# Interface edits in an antibody Fv against a bacterial multi-ubiquitin domain-containing protein

The target is a bacterial multi-ubiquitin domain-containing protein, or possibly one domain of it: MNDHKITILINQTPYHFEQDTLSPQNFRDAVHAPGEYEVWQILKSPDPEGQLPKDDLQVTSEVLIKSGQHYRVVPPGTFGGTDGV

The starting Fv, numbered sequentially along each chain: VH: QVQLQESGPGLVKPSETLSLTCTVSGGSVISDDYLWGWIRQPPGKGLEWIGSIYNGEITLYNPSLKSRVTISVDTSKNQFSLKMNSMTAADTAVYYCARAAYVKAESKKQLDSIYFDYWGQGTLVTVSS VL: QSALTQPPSVSGAPGQRVAISCTGSSANVELLFAVHWYQQLPRTAPKLLIYGSNKRPSGVPDRFSGSQSGTSASLVITGLQPEDEADYFCQSFDLSLDAKVFGTGTKVTVL

The two are predicted to dock like this:
């Protein structure tokens, strides 16, 4: 197969991949984040107030990526720590 | 040397749609290395990022504005455009187009980030009856 | 309301040093992204001054320098000149807003 390029957004920044499947560590490596950072996929349109919708999913295993998908790579506890009450 | 120039109406009626175009010269609006963005500044106030487009197809929007903003590219004219629906007096501002680039983080405690290296001169858009 | 806070104004005489701070919405929250700086002369478009926390684009005098540590970033102007009188904005990315954000702006006055 000739080269193909999949372009996703991580923290509103485009990143290019030739592979279809990414592990959480692949996301962290792409943005140069430490290994404890969490990876989240934004599954719906961004909310008007800039907070993630409740339907976003933490990426904890390999995922199939497609061009135009939007992900966030954040320090631990940014989103999940507070709702663990 | 890349240059950007905004064009479009200076006056828009409330509830109508703003349409602005940015003409890019000295470089291609389709590029793996750059994004093309819109930023606005209400008179006497600070700057607000509206959104950007990458390679003519991938759009990035400020979530606070996304519901009424569309950014697109016309590759044949080497232009990119902003449409903003439902304009109000609060949208009165100077609108800039700009080229964006990213810089890789130098520190393990920082993430890659985006900056705007070339700006158009800006165009004032007034929303008034 | 901005996620990045700057002092509203600073002033200095010609030849002096001035510094402009840029901090997140909470003084204890670390800045996760590099901070960039723009100069806006009266009635003109912003111009890139510093990117990647401390890098100067070609054509920017070396009397302008940037630094970033933990919870804040700083723009320093040494040898202040009359033409440095302008508004200065920092810019970064805010994870909670999922947006590129600009600081509140600082007016530099040369006395």
């Amino acid at each position: 197969m000739n080269d193909h390029k999949i372009t996703i957004l991580i923290n509103q920044t485009p990143y290019h991949f030739e592979q279809d499947t990414l592990s959480p560590q692949n996301f962290r490596d792409a943005v140069h984040a430490p290994g404890e950072y969490e990876v989240w996929q934004i599954l719906k349109s961004p909310d008007p107030e800039g907070q993630l919708p409740k339907d976003d999913l933490q990426v904890t295993s390999e995922v199939l990526i497609k061009s135009g998908q939007h992900y966030r790579v954040v320090p631990p506890g940014t989103f999940g720590g507070t709702d663990g009450v | 040397q890349v240059q950007l120039q905004e064009s479009g109406p200076g006056l828009v009626k409330p509830s109508e749609t703003l349409s602005l175009t940015c003409t890019v010269s000295g470089g291609s609006v389709i590029s793996d290395d750059y994004l093309w963005g819109w930023i606005r500044q209400p008179p006497g106030k600070g700057l607000e990022w509206i959104g950007s487009i990458y390679n003519g197809e991938i759009t990035l929007y400020n979530p606070s504005l996304k519901s009424r903003v569309t950014i697109s590219v016309d590759t044949s004219k080497n232009q990119f455009s902003l449409k903003m629906n439902s304009m109000t007096a609060a949208d009165t501002a100077v609108y800039y187009c700009a080229r964006a680039a990213y810089v890789k983080a130098e520190s393990k405690k920082q993430l890659d980030s985006i900056y705007f290296d070339y700006w158009g001169q800006g165009t004032l858009v007034t929303v008034s009856s | 309301q901005s996620a990045l806070t700057q002092p509203p104004s600073v002033s200095g005489a010609p030849g002096q040093r001035v510094a402009i701070s840029c901090t997140g919405s909470s003084a204890n929250v670390e800045l996760l992204f590099a901070v960039h700086w723009y100069q806006q002369l009266p009635r003109t478009a912003p111009k890139l001054l510093i990117y990647g926390s401390n890098k100067r684009p070609s054509g920017v005098p070396d009397r302008f320098s940037g630094s970033q540590s933990g919870t804040s970033a700083s723009l320093v102007i040494t040898g202040l000149q009359p033409e440095d009188e302008a508004d200065y904005f920092c810019q970064s990315f805010d994870l909670s807003l999922d947006a590129k954000v600009f600081g509140t702006g600082t007016k530099v006055t040369v006395l």

Every structure and binding outcome described here is predicted by computation, not measured.

## CDR-H2 and the target's L9 strand

When heavy-chain I58L/Y61F is introduced, the predicted complex is about as tight as that of the starting design, which remains the parent (the best design so far). In CDR-H2, L58 keeps target L9 and trades target T7 for G68. Heavy-chain F61 only grazes target Q12, to which the Y61 backbone hydrogen-bonds.

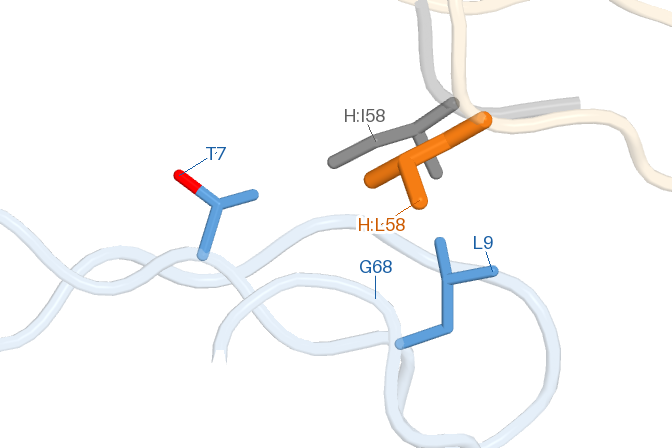
Heavy-chain I58L, with the old side chain in gray, the new one in orange and target T7, L9 and G68 in blue. Only one of the repeated predictions is pictured each time, with dashes for its possible hydrogen bonds; the text follows the consensus of the predictions, so the two can differ.

In the heavy-chain I58V/L60I variant, modelled recognition of the target is intact, and the parent stays. The shorter V58 loses target T7 but keeps L9, while I60 lies against target L9 and Q12 as leucine does. Target Q12 loses its bond to heavy-chain Y61 and rearranges those with light-chain D98 and K100, which may compensate.

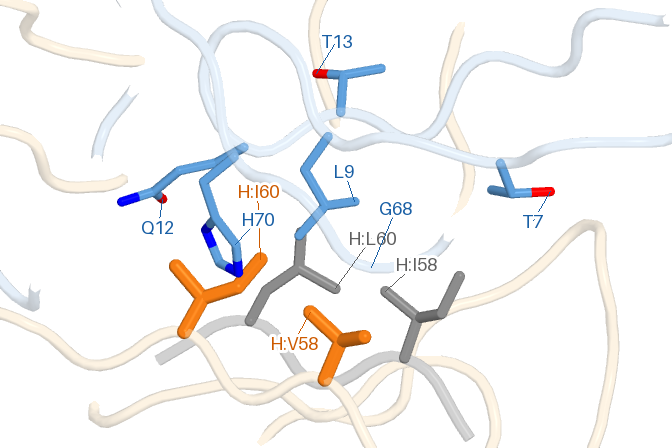
Heavy-chain I58V/L60I with target T7, L9 and Q12.

## CDR-H3 and the surface around target V31

In terms of predicted binding, heavy-chain L111M is an improvement and becomes the parent. This CDR-H3 methionine keeps target V31 and Y37 but leaves A33, and contacts elsewhere with target N11, P46 and V74 lapse. The contacts do not explain the gain, though a flexible, unbranched side chain may fit this hydrophobic patch better.

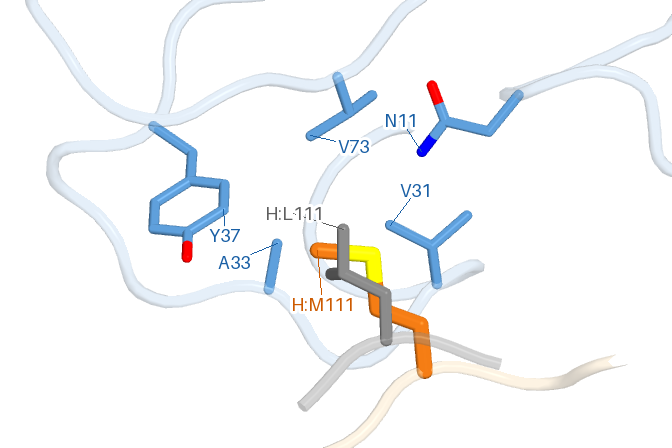
Heavy-chain L111M with target V31, A33 and Y37.

Following heavy-chain A101V/M111L, computed affinity decreases relative to the parent, and the edits are dropped. Neither alanine nor valine at CDR-H3 position 101 steadily touches the target. Heavy-chain L111 regains target A33, and contacts with target H32, V74 and P75 appear elsewhere. Undoing the previous step probably contributes to the loss, although A101V is not tested alone.

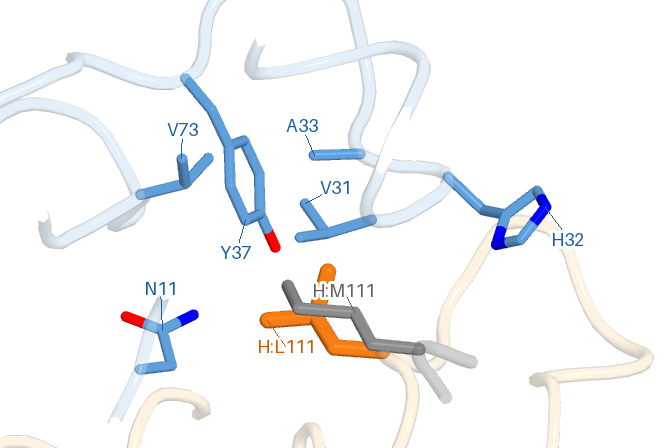
Heavy-chain M111L with target V31, H32, A33 and Y37.

With heavy-chain Y102K/D112N, predicted binding improves, and both CDR-H3 edits are carried forward. Y102 touches only target T13, whereas K102 also lies against target Y15 and hydrogen-bonds to the P14 backbone. Heavy-chain N112 keeps the aspartate's bond to target Y15, though not its packing there or its bond to H32. It instead rests on target V31, pairs with it backbone to backbone, and bonds to the A30 backbone.

Nearby, the heavy-chain Q110 backbone bonds to target H32, and heavy-chain M111 reaches target A33. Lysine and asparagine can both donate hydrogen bonds to backbone carbonyls, which may explain the gain, but this step does not separate them.

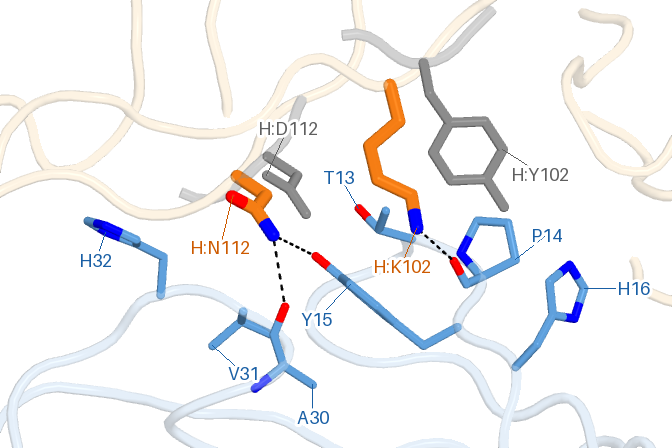
Heavy-chain Y102K/D112N with target T13, P14, Y15, A30, V31 and H32.

## Side chains in CDR-L3, CDR-H2 and CDR-H1

When light-chain L97F is introduced, the modelled complex is essentially no different in strength, so the parent stands. In CDR-L3, L97 only brushes target G50 and F97 makes no lasting contact, suggesting that the ring has nothing to settle against.

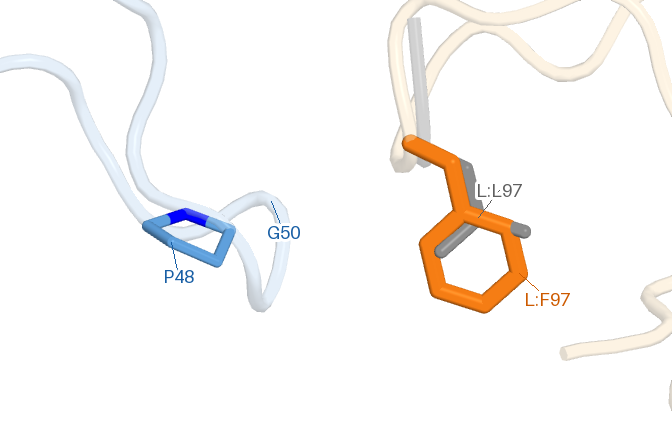
Light-chain L97F with target P48 and G50.

In the heavy-chain I58N variant, predicted recognition is preserved, and the edit is not adopted. Asparagine retains target L9 and gives up T7. This CDR-H2 position apparently does not need a hydrophobic side chain.

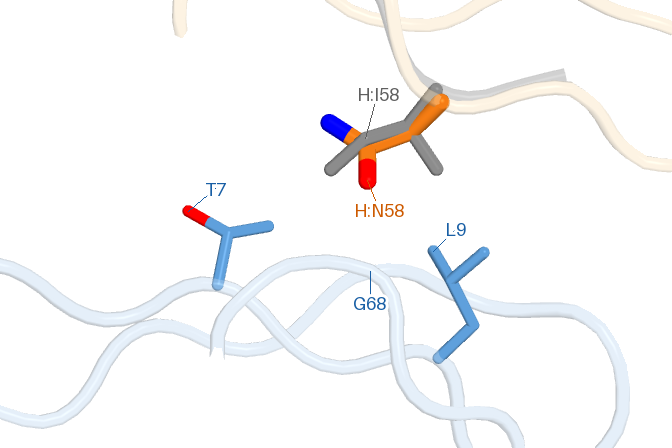
Heavy-chain I58N with target T7, L9 and G68.

In terms of computed binding, heavy-chain D32Y with light-chain S96R is neither a gain nor a loss, leaving the parent in place. In CDR-H1, tyrosine replaces a salt bridge to target K5 with packing against target N2 and H16. In CDR-L3, serine skims target G50, Q51 and R72, whereas arginine bonds to the target T78 backbone. The edits may each be neutral or may cancel.

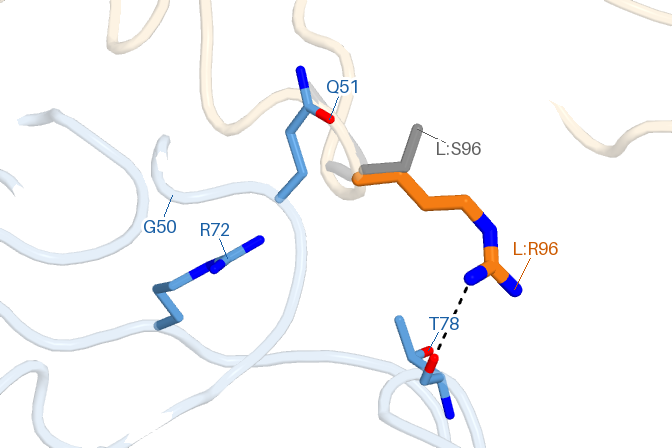
Light-chain S96R with target G50, Q51, R72 and T78.

## Around target Q12 to Y15 and R72 to P75

Following heavy-chain K102F, expected affinity falls below the parent's, and lysine is retained. Phenylalanine touches target T13 and P14 but leaves Y15, and its side chain cannot bond to the P14 backbone. Heavy-chain N112 also loses its bond to target Y15. Lysine thus seems to support a polar network that a ring does not.

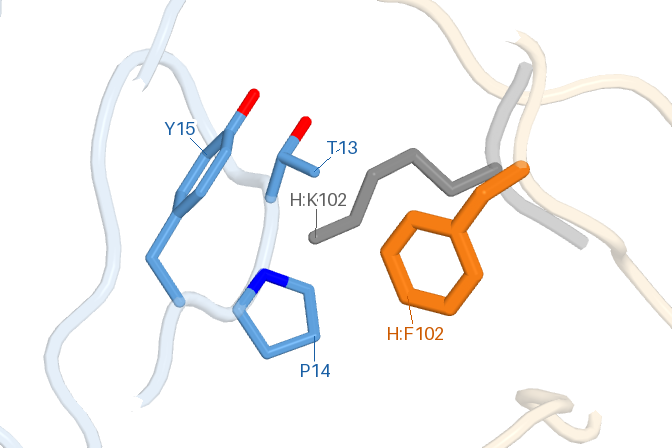
Heavy-chain K102F with target T13, P14 and Y15.

With heavy-chain L60F/K102R, predicted binding weakens sharply, and the pair is discarded. F60 adds target P14 to its contacts with target L9 and Q12. R102 keeps target T13 and the P14 backbone bond but loses Y15, and heavy-chain N112 again loses its bond to that tyrosine. Crowding by the ring, disruption around target Y15, or both could be responsible.

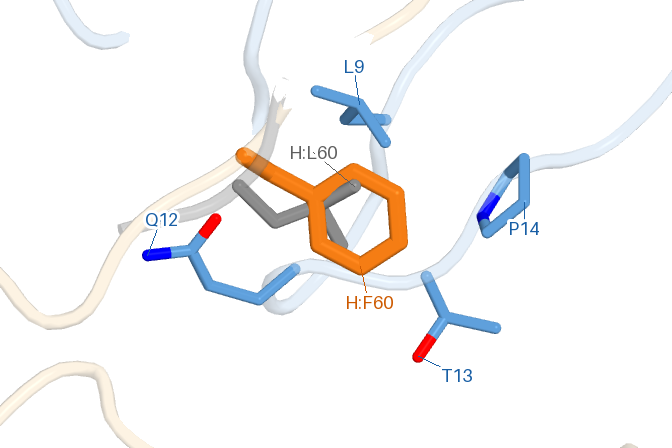
Heavy-chain L60F with target L9, Q12 and P14.

When heavy-chain L60P and light-chain L95I are introduced, the modelled complex is tighter, and this variant becomes the parent. Proline keeps the leucine's contacts with target L9 and Q12. In CDR-L3, I95 preserves the backbone bond to target R72 and extends its packing from target V74 to P75. Proline may stiffen CDR-H2 and isoleucine may fit more closely, but neither can be credited alone.

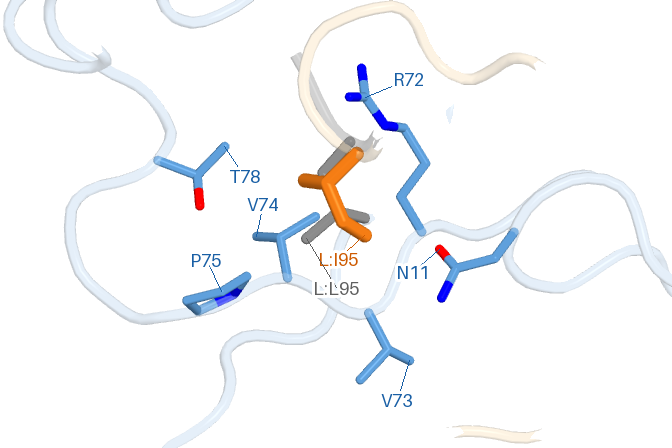
Light-chain L95I with target R72, V74 and P75.

In the heavy-chain Y61N variant, computed recognition is about the same, and the parent is kept. Both residues bond to target Q12 through their backbone, which is probably why the side chain matters little.

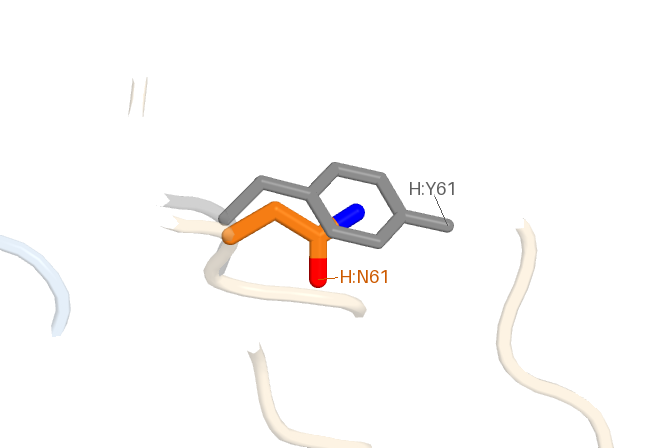
Heavy-chain Y61N, with no target residue near enough to be drawn.

For predicted binding, heavy-chain I58H is neither an advance nor a setback, so isoleucine stays. Histidine holds target T7 and releases L9, the reverse of asparagine, suggesting that neither contact is essential by itself.

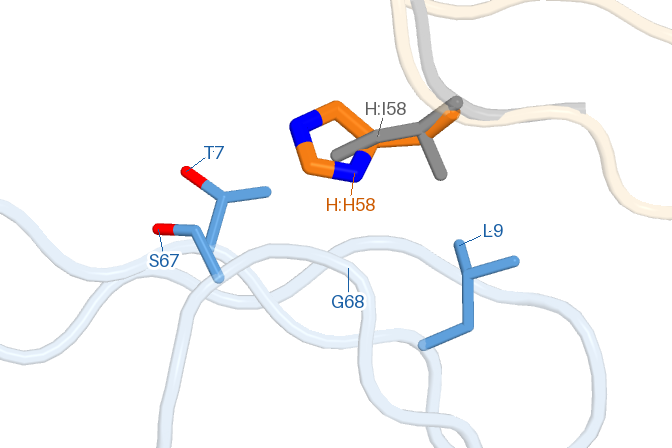
Heavy-chain I58H with target T7, L9, S67 and G68.

## Target A30 to Y37, R72 and H16

Following heavy-chain N112S with light-chain D98T, modelled affinity drops far below the parent's, and neither edit is kept. Serine retains the backbone pairing with target V31 but loses the packing there and the bonds to target Y15 and A30. In CDR-L3, threonine still engages target Q12 but forfeits the salt bridge and packing with target R72, which also loses its bond to light-chain I95. The shorter reach of serine, the missing negative charge, or both may account for the drop.

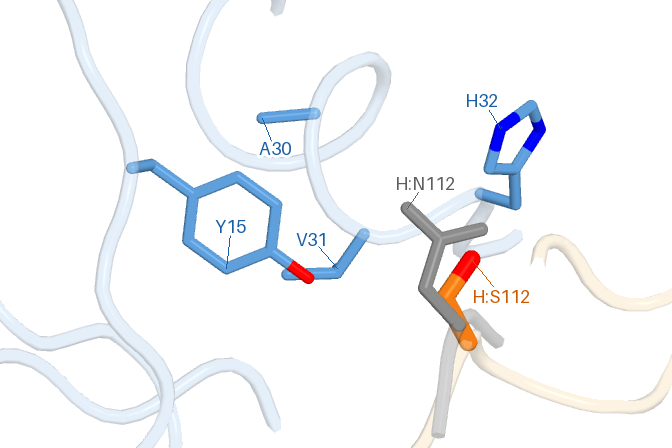
Heavy-chain N112S with target Y15, A30 and V31.

With heavy-chain Y54L/M111F, expected binding weakens, and the parent is unchanged. In CDR-H2, Y54 lies across target T7, P14 and H16 and hydrogen-bonds to the histidine, whereas leucine reaches only P14. Heavy-chain F111 keeps target V31 and Y37 but not A33, and heavy-chain N112 loses its bonds to target A30 and V31. The bulky phenylalanine may displace its neighbour, though losing the tyrosine could matter as much.

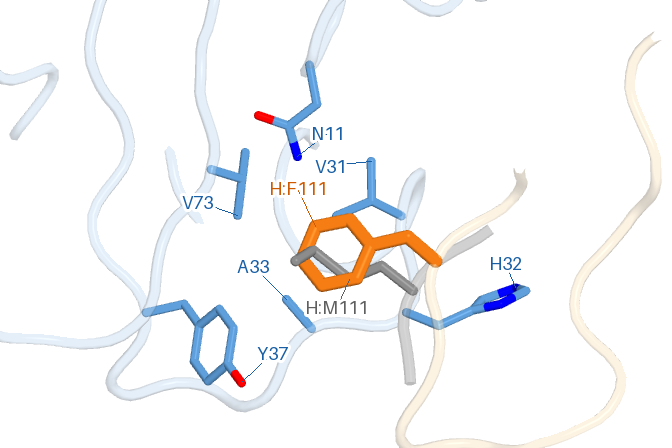
Heavy-chain M111F with target V31, A33 and Y37.

When heavy-chain Y54W/M111L is introduced, the predicted complex is weaker, and the edits are set aside. Tryptophan covers the same target residues as tyrosine but lacks the bond to H16. Heavy-chain L111 keeps target A33 and Y37 but leaves V31, and heavy-chain N112 loses its bond to target Y15. This fits the earlier preference for methionine, although the tryptophan's share is unknown.

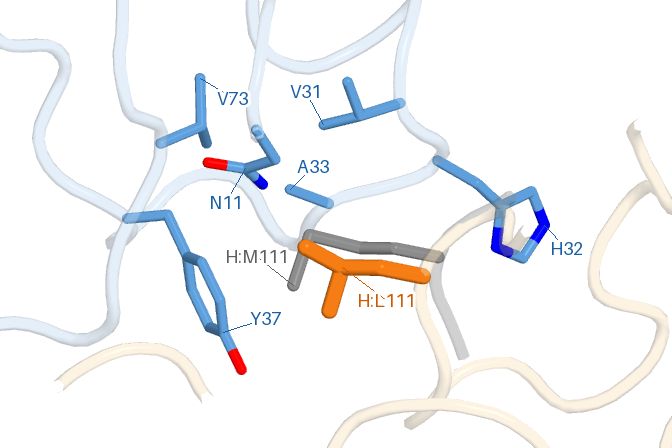
Heavy-chain M111L with target V31, A33 and Y37.

## The whole interface

The best design carries heavy-chain L60P/Y102K/L111M/D112N and light-chain L95I, and is predicted to bind far better than the start: VH: QVQLQESGPGLVKPSETLSLTCTVSGGSVISDDYLWGWIRQPPGKGLEWIGSIYNGEITPYNPSLKSRVTISVDTSKNQFSLKMNSMTAADTAVYYCARAAKVKAESKKQMNSIYFDYWGQGTLVTVSS VL: QSALTQPPSVSGAPGQRVAISCTGSSANVELLFAVHWYQQLPRTAPKLLIYGSNKRPSGVPDRFSGSQSGTSASLVITGLQPEDEADYFCQSFDISLDAKVFGTGTKVTVL

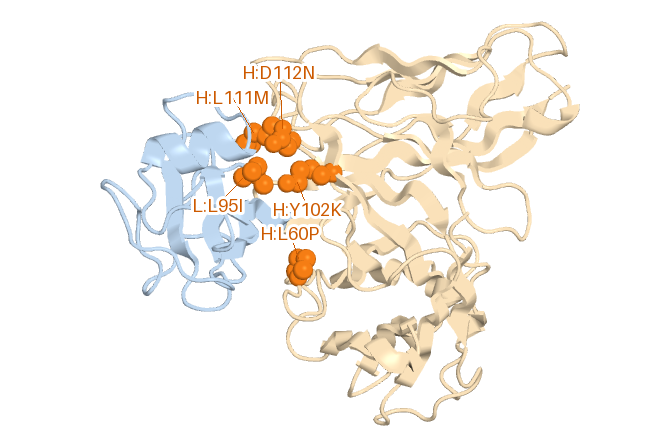
The final complex, with the target in pale blue, the binder in pale orange and the side chains that differ from the start as orange spheres.

The predictions favor a CDR-H3 that combines flexible hydrophobic packing with hydrogen bonds to the target backbone. Single edits support heavy-chain M111 over leucine on the target V31 and Y37 patch, and heavy-chain K102 over phenylalanine along target T13 to Y15. Paired edits point to an amide at heavy-chain 112, bridging target Y15, A30 and V31.

Elsewhere, also on evidence from paired edits, the models favor tyrosine at heavy-chain 54 for target H16 and a compact proline at heavy-chain 60 beside target L9 and Q12. On the light chain, they favor isoleucine at 95 against target V74 and P75, and an acid at 98 opposite target R72. Heavy-chain 58 and 61 and light-chain 97 tolerate the replacements tried, without predicted benefit.

The predictions argue against an aromatic ring at heavy-chain 102 and, less certainly, at heavy-chain 60 and 111. They also disfavor edits that break the polar links to target Y15 or R72, even when new packing appears elsewhere.